# Mutating a nanobody against a Streptomyces excisionase-family protein

The target is an excisionase-family DNA binding domain protein from Streptomyces.

Target sequence: MGSTQAAQNSRRPLATPDELAVYLGVSKATIYQWSSRGGGVPLIRVGRHLRARWTDVDAWLQQQVEQKTRA

Starting nanobody, numbered sequentially along the chain: QVQLVESGGGMVQPGGSLRLSCAASGFTFSNYFMSWVRRAPGKGPEWVSDIDGKNGIAYYADSVKGRFTISRDNAKNTLYLQMNSLKPEDTALYYCVKWDFSPSGADQSWGQGTQVTVSS

Modelled complex:
């Protein structure tokens, strides 16, 4: 049942910092800290704008789940 | 004190459906990113799906995309997972997870889990 590519190029849009902040329930300051230092959701630049691939968000969450249950 | 109580698991045949529920208390449910995570016998935990608190934007692992639907009812402090076209590989303990994010990373609160068994 994969998503259709008809309207576009991508089945899932890139997340903006505002979208990530709302989605994860964090401040944008936290998102920018993750961008500058790492340690949070992986972030990329598209032109001069900060974004995240939603698939990368999912992969990061998987990693966090694995780390927590193994500690 | 955060409490997450899952229910709705059971035994079904391949191709069947189940709807899981997670009753949440001890926090402002609508503010929090929530997930379903599952743990199959002999395997580590596997992230299944997420949903944001306000807009209901959801994401799914490739293995369940198109078959599972996460949803939430913020008025009832309840998270759901509708599971259709179930396969034996979906057999697992399914956990409701509340996330707490910070500049240093993430922390999680987990329920006790509800067992889903898909078998002929």
């Amino acid at each position: 049942m994969g998503s259709t590519q008809a309207a576009q190029n991508s089945r899932r849009p890139l997340a903006t910092p505002d979208e990530l902040a709302v989605y994860l329930g964090v401040s944008k300051a936290t998102i920018y800290q993750w961008s500058s230092r790492g340690g949070g959701v992986p972030l990329i630049r598209v032109g001069r704008h900060l974004r995240a691939r939603w698939t990368d968000v999912d992969a990061w969450l998987q990693q966090q789940v694995e780390q927590k249950t193994r500690a | 004190q955060v409490q997450l109580v899952e229910s709705g698991g059971g035994m079904v045949q391949p191709g069947g459906s189940l709807r899981l529920s997670c009753a949440a208390s001890g926090f402002t449910f609508s503010n929090y990113f929530m997930s379903w995570v599952r743990r199959a016998p002999g395997k580590g935990p596997e992230w299944v799906s997420d949903i944001d608190g306000k807009n209901g934007i959801a994401y799914y692992a490739d293995s369940v995309k198109g078959r599972f639907t996460i949803s939430r009812d913020n008025a009832k402090n309840t998270l759901y997972l509708q599971m259709n076209s179930l396969k034996p590989e979906d057999t697992a303990l399914y956990y409701c997870v509340k996330w707490d994010f910070s500049p240093s990373g993430a922390d999680q609160s987990w329920g006790q889990g509800t067992q889903v068994t898909v078998s002929s």

All structures and outcomes here come from computed models of the complex, not from measurements.

## Trial 1: F33K

The CDR1 mutation F33K is predicted to be damaging relative to the starting design. The binder's phenylalanine rests against target Y23, L24 and L61, whereas the lysine variant cannot be placed reliably. A charged group probably suits this hydrophobic patch poorly.

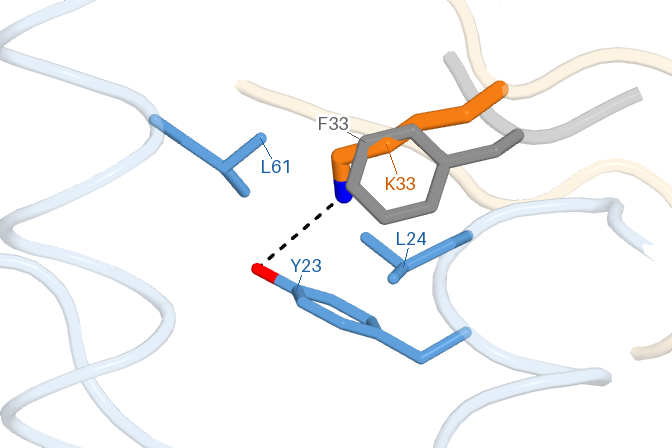
F33K is shown with the old side chain in gray, the new one in orange, and target Y23, L24 and L61 in blue. The close-ups each come from a single predicted structure, whose polar contacts are dashed; the text counts only contacts that most of the models share.

## Trial 2: F101P

With F101P in CDR3, the design comes out far behind in the prediction. The binder's F101 sits among target L24, V26, W34, W60 and L61, a nonpolar cluster well suited to an aromatic ring. Proline yields no dependable pose, plausibly because it both removes that ring and constrains the loop.

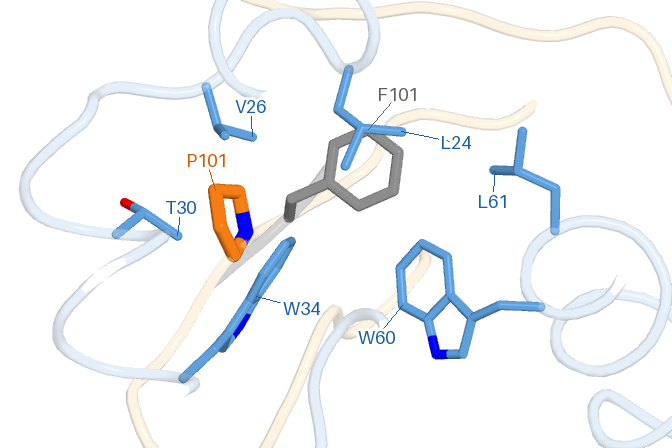
F101P is shown with target L24, V26, T30, W34, W60 and L61.

## Trial 3: A58Q

A58Q, in CDR2, is predicted to be tolerated, with no clear gain. Alanine has no consistent contact, and the longer glutamine only grazes target T4. The starting design remains the running best.

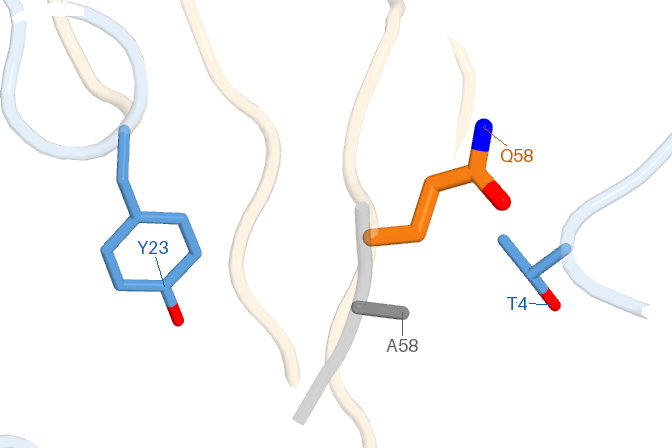
A58Q appears with target T4 and Y23.

## Trial 4: F33L+F101H

Together, F33L+F101H are predicted to be severely damaging. Both original phenylalanines meet hydrophobic target surface, sharing L24 and L61, and the variant has no trustworthy pose. Polar histidine may be a poor match for that surface, but this trial cannot separate the two mutations.

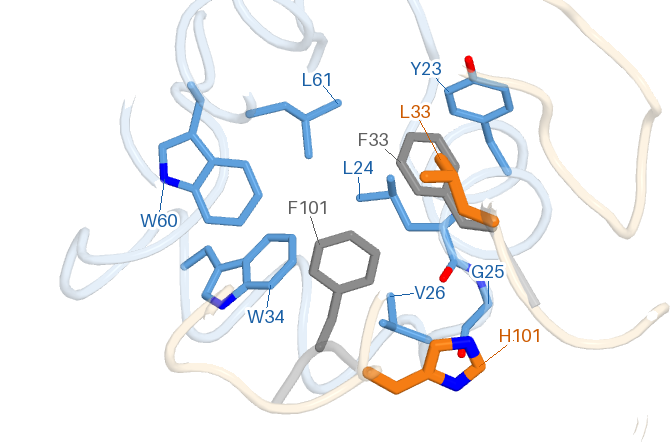
F33L+F101H is laid onto the earlier pose, with target residues including Y23, L24, W34, W60 and L61.

## Trial 5: Y59L+W99L

Y59L+W99L falls far behind the running best in the prediction. Originally, Y59 in CDR2 leans on target Y23, and W99 in CDR3 covers L61, Q64 and V65 of a target helix. The variant's placement is uncertain. Leucine offers less surface than either ring system, so either mutation, or both, could be responsible.

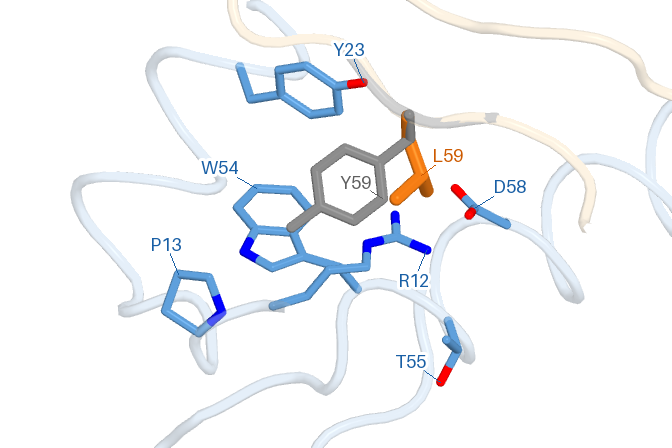
Y59L is laid onto the earlier pose, with target residues including Y23, W54 and D58.

## Trial 6: F101I

F101I is predicted to be damaging. Isoleucine preserves the hydrophobic character of the ring that contacts target W34, W60 and their neighbors, yet no convincing pose emerges. This suggests that the cluster responds to size and flat shape as well as hydrophobicity.

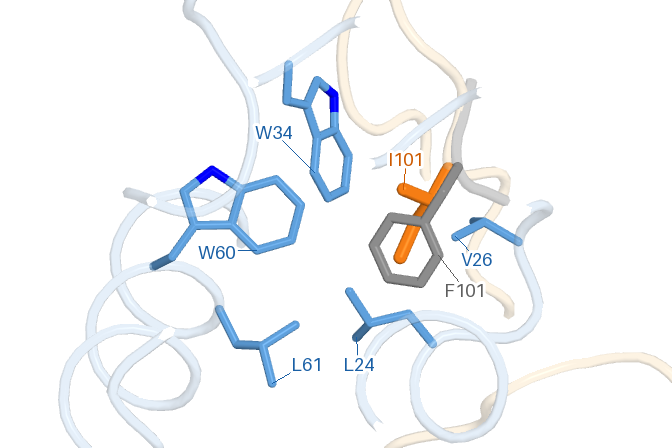
F101I is shown among target L24, V26, W34, W60 and L61.

## Trial 7: F101L+D107G

The CDR3 pair F101L+D107G comes out behind in the prediction. It removes both the ring in the target's hydrophobic cluster and the carboxylate that forms a salt bridge with target K68. Either loss could matter, and the model is too uncertain to show new contacts.

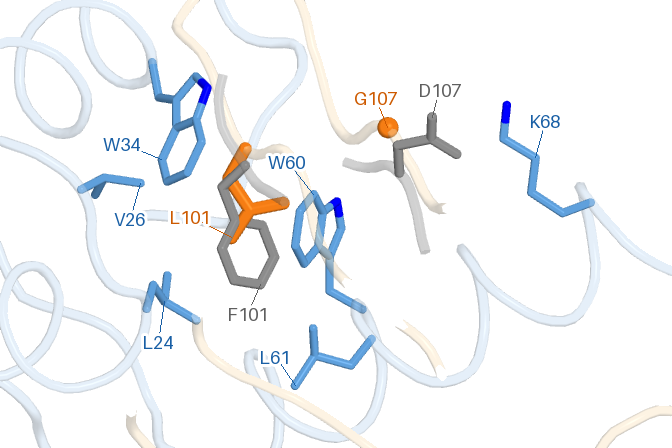
F101L+D107G appears with target L24, V26, W34, W60, L61 and K68.

## Trial 8: A106R

A106R, also in CDR3, is predicted to be strongly damaging. The small alanine lies against target W60, while the arginine variant finds no reliable placement. A long, charged side chain may be hard to accommodate so close to the target.

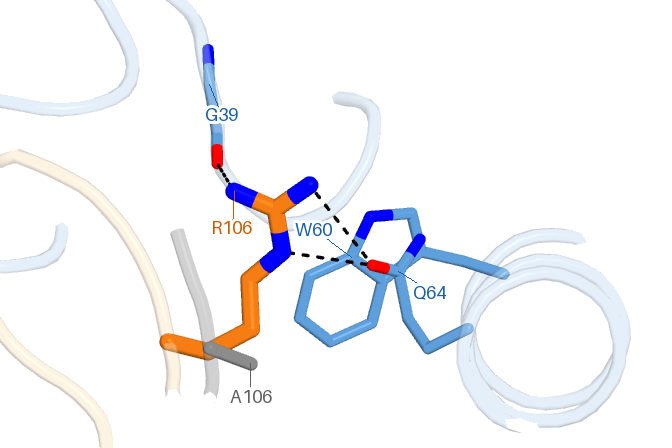
A106R is shown with target G39, W60 and Q64.

## Trial 9: G56N

In CDR2, G56N comes out about level in the prediction. Glycine makes no lasting contact, and asparagine merely brushes target T4. The binder's framework P45 gains a contact with target E66, without evident benefit, and the mutation is not kept.

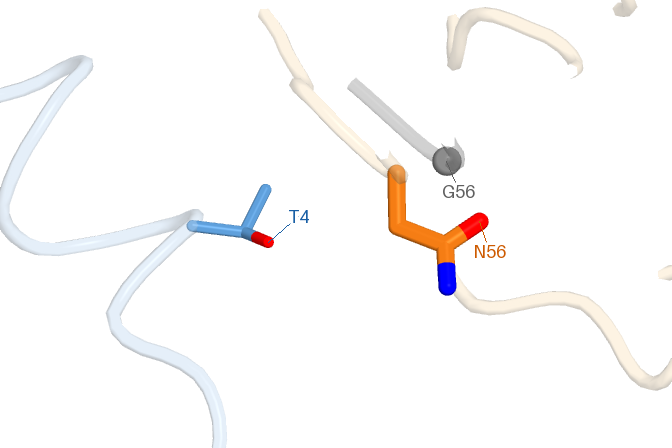
G56N appears with target T4.

## Trial 10: S104R

S104R is predicted to be tolerated, leaving the starting design as the running best. Serine and arginine alike only skim target G39, and binder P45 again picks up target E66. This CDR3 position probably faces solvent, which would explain why it accepts arginine when nearby position 106 does not.

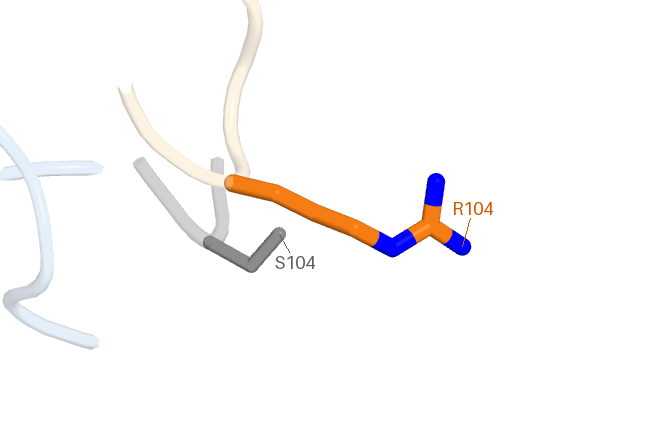
S104R is shown with no target residue close enough to draw.

## Trial 11: Q108V

Q108V, in CDR3, is predicted to be advantageous and is carried forward into the running best. Glutamine hydrogen-bonds to the backbone of target Q64 and lies against target K68; valine keeps only the latter contact. Elsewhere, binder A106 gains a backbone hydrogen bond to target K68, binder P45 meets target E66, and binder D50 no longer sits near the like-charged target D58.

Valine may suit the nonpolar stem of the lysine while letting the neighboring loop settle. Giving up a hydrogen bond can be worthwhile when its surroundings improve.

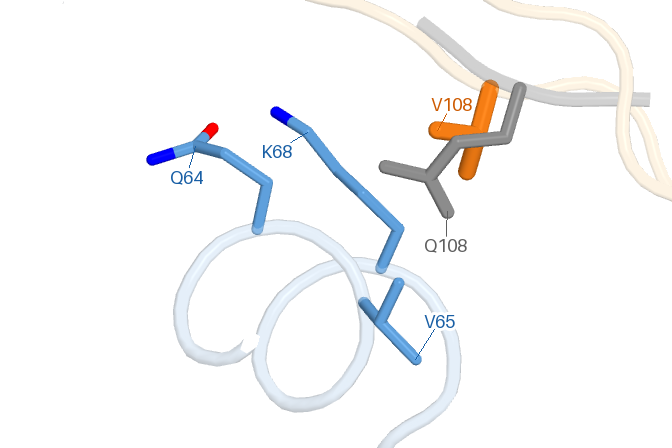
Q108V is shown with target Q64, V65 and K68.

## Trial 12: F33L+D107E

Added to the Q108V design, F33L+D107E comes out ahead in the prediction, and both mutations are kept. The pose shifts. Binder L33 retains target Y23 but gives up the phenylalanine's contacts with L24 and L61, while binder K54 reaches target V22. At binder position 107, glutamate preserves the salt bridge to target K68.

The longer acid and smaller hydrophobic residue may together allow a better seating, though neither can be credited alone.

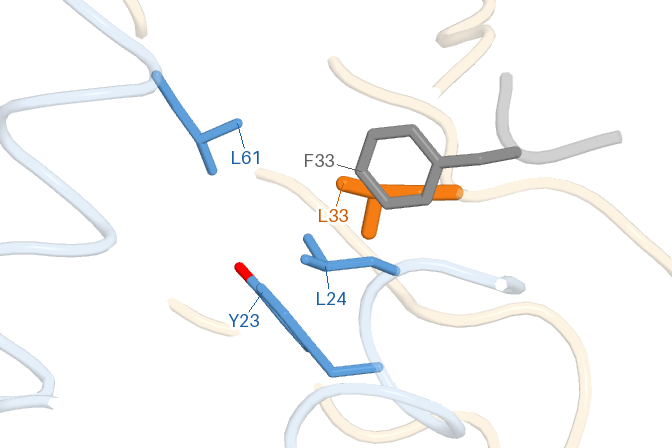
F33L appears with target Y23, L24 and L61.

## Trial 13: L33I

Against this new running best, L33I is predicted to be damaging. Isoleucine touches target L24 as well as Y23, but binder K54 loses target V22. Branching closer to the backbone may disturb the local fit, so an added contact need not mean a better interface.

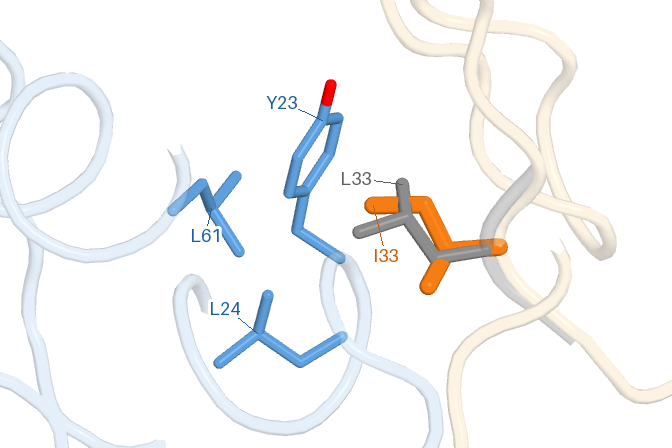
L33I is shown with target Y23, L24 and L61.

## Trial 14: L33W+A58V

The prediction puts L33W+A58V far behind. Tryptophan trades target Y23 for L24 and L61, while binder position 58 still makes no regular contact. The pose shifts, and binder D50 loses its hydrogen bond and packing with target Y23. Framework W47 loses its backbone hydrogen bond to target Q62 and meets target M1 and G2.

The bulky tryptophan plausibly displaces the binder, although A58V may contribute.

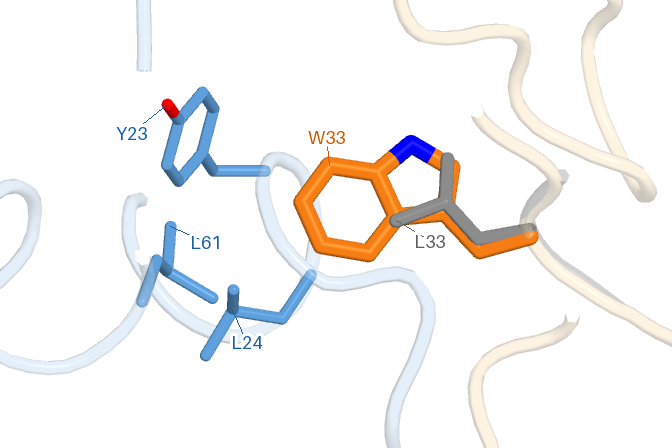
L33W is shown with target Y23, L24 and L61, the old binder laid onto the new pose.

## Trial 15: G105N

G105N, in CDR3, is predicted to be highly damaging. Glycine lightly touches target W34 and G39, whereas asparagine grazes target K68. Binder E107 loses its salt bridge to that lysine, though binder L33 gains target L24. Glycine may permit a loop shape that keeps the charges paired.

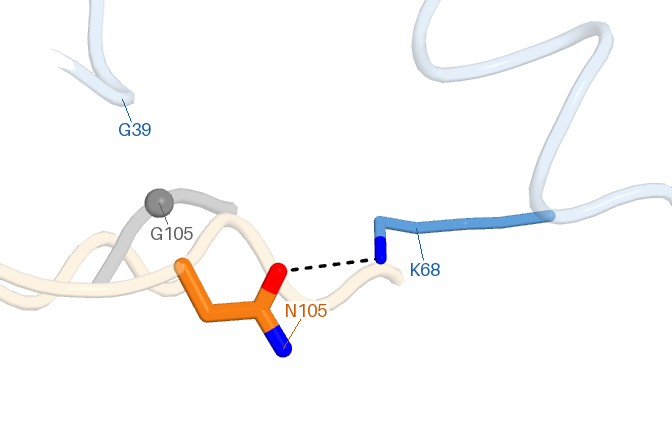
G105N appears with target G39 and K68.

## Trial 16: E107L

With E107L, the design comes out behind in the prediction. The salt bridge to target K68 gives way to a marginal contact, and binder D50 stops packing against target Y23. Since aspartate and glutamate both form the bridge, negative charge appears to be the useful feature here.

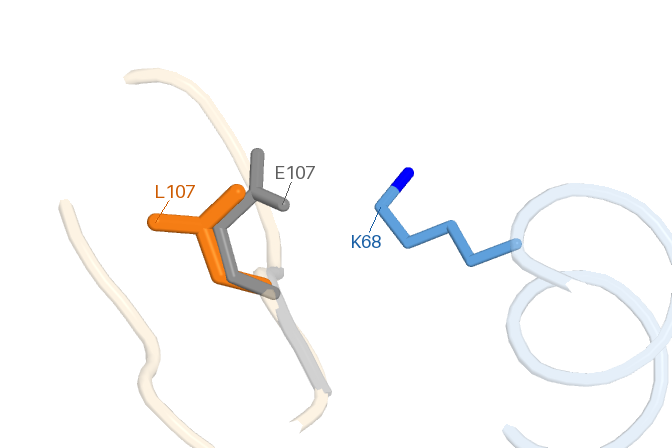
E107L is shown with target K68.

## Trial 17: D52T

The CDR2 mutation D52T is predicted to be advantageous and joins the running best. Both side chains rest on target Y23, and binder K54 loses target V22, so the contacts alone do not explain the gain. One possibility is that neutral threonine is easier than aspartate to shield from water against an aromatic ring.

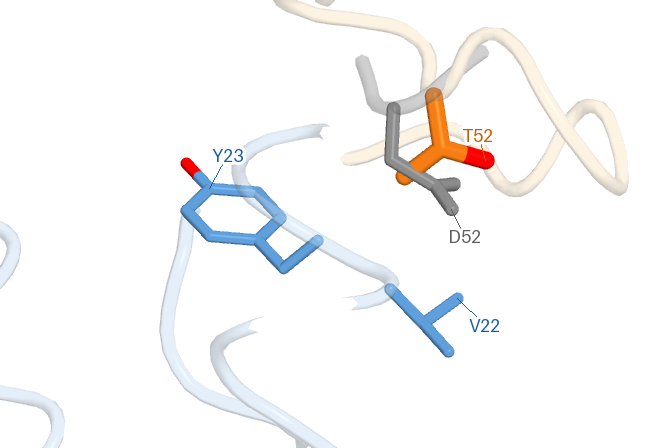
D52T appears with target V22 and Y23.

## Trial 18: Y59V+S102K

Y59V+S102K is predicted to be damaging and is not kept. In CDR2, valine retains the tyrosine's contact with target Y23 and adds Q8. In CDR3, lysine preserves the serine's backbone hydrogen bond to target W34. However, the salt bridge between binder E107 and target K68 disappears. That loss may explain the result, but it cannot be assigned to either mutation.

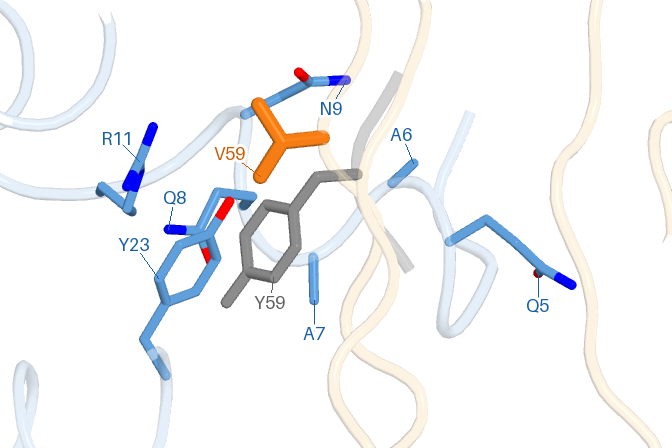
Y59V is shown with target residues including Q8 and Y23.

## The design with F33L+D52T+D107E+Q108V

The best design overall carries F33L+D52T+D107E+Q108V. It comes out far ahead of the start in the prediction, and its interface is modelled with moderate confidence.

Final sequence: QVQLVESGGGMVQPGGSLRLSCAASGFTFSNYLMSWVRRAPGKGPEWVSDITGKNGIAYYADSVKGRFTISRDNAKNTLYLQMNSLKPEDTALYYCVKWDFSPSGAEVSWGQGTQVTVSS

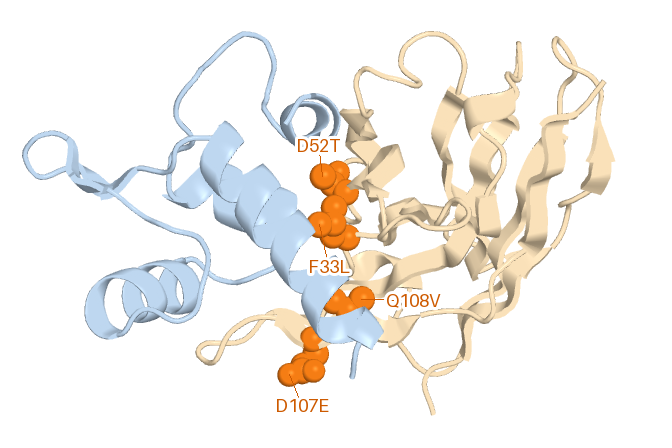
The whole final complex shows the target in pale blue, the binder in pale orange, and the side chains of F33L+D52T+D107E+Q108V as orange spheres.

## What this target wants from a binder

The predictions favor an aromatic anchor in CDR3, with F101 among target L24, V26, W34, W60 and L61. Binder W99 and framework P45, W47 and W110 line the target helix that includes Q62 and V65, although no trial isolates their contributions. Small residues are favored at binder positions 105 and 106. Around target K68, the preferred arrangement is an acidic side chain at binder position 107 and a compact, nonpolar valine at 108.

Around target Y23, the favored binder has leucine at 33 (advantageous in combination with E107), neutral threonine at 52, a hydrogen-bonding D50 and the original Y59. Binder positions 56, 58 and 104 accept the single mutations tried but gain little from them.

The predictions argue against replacing F101, placing lysine, isoleucine or probably tryptophan at 33, enlarging 105 or 106, or making any change that breaks the salt bridge to target K68.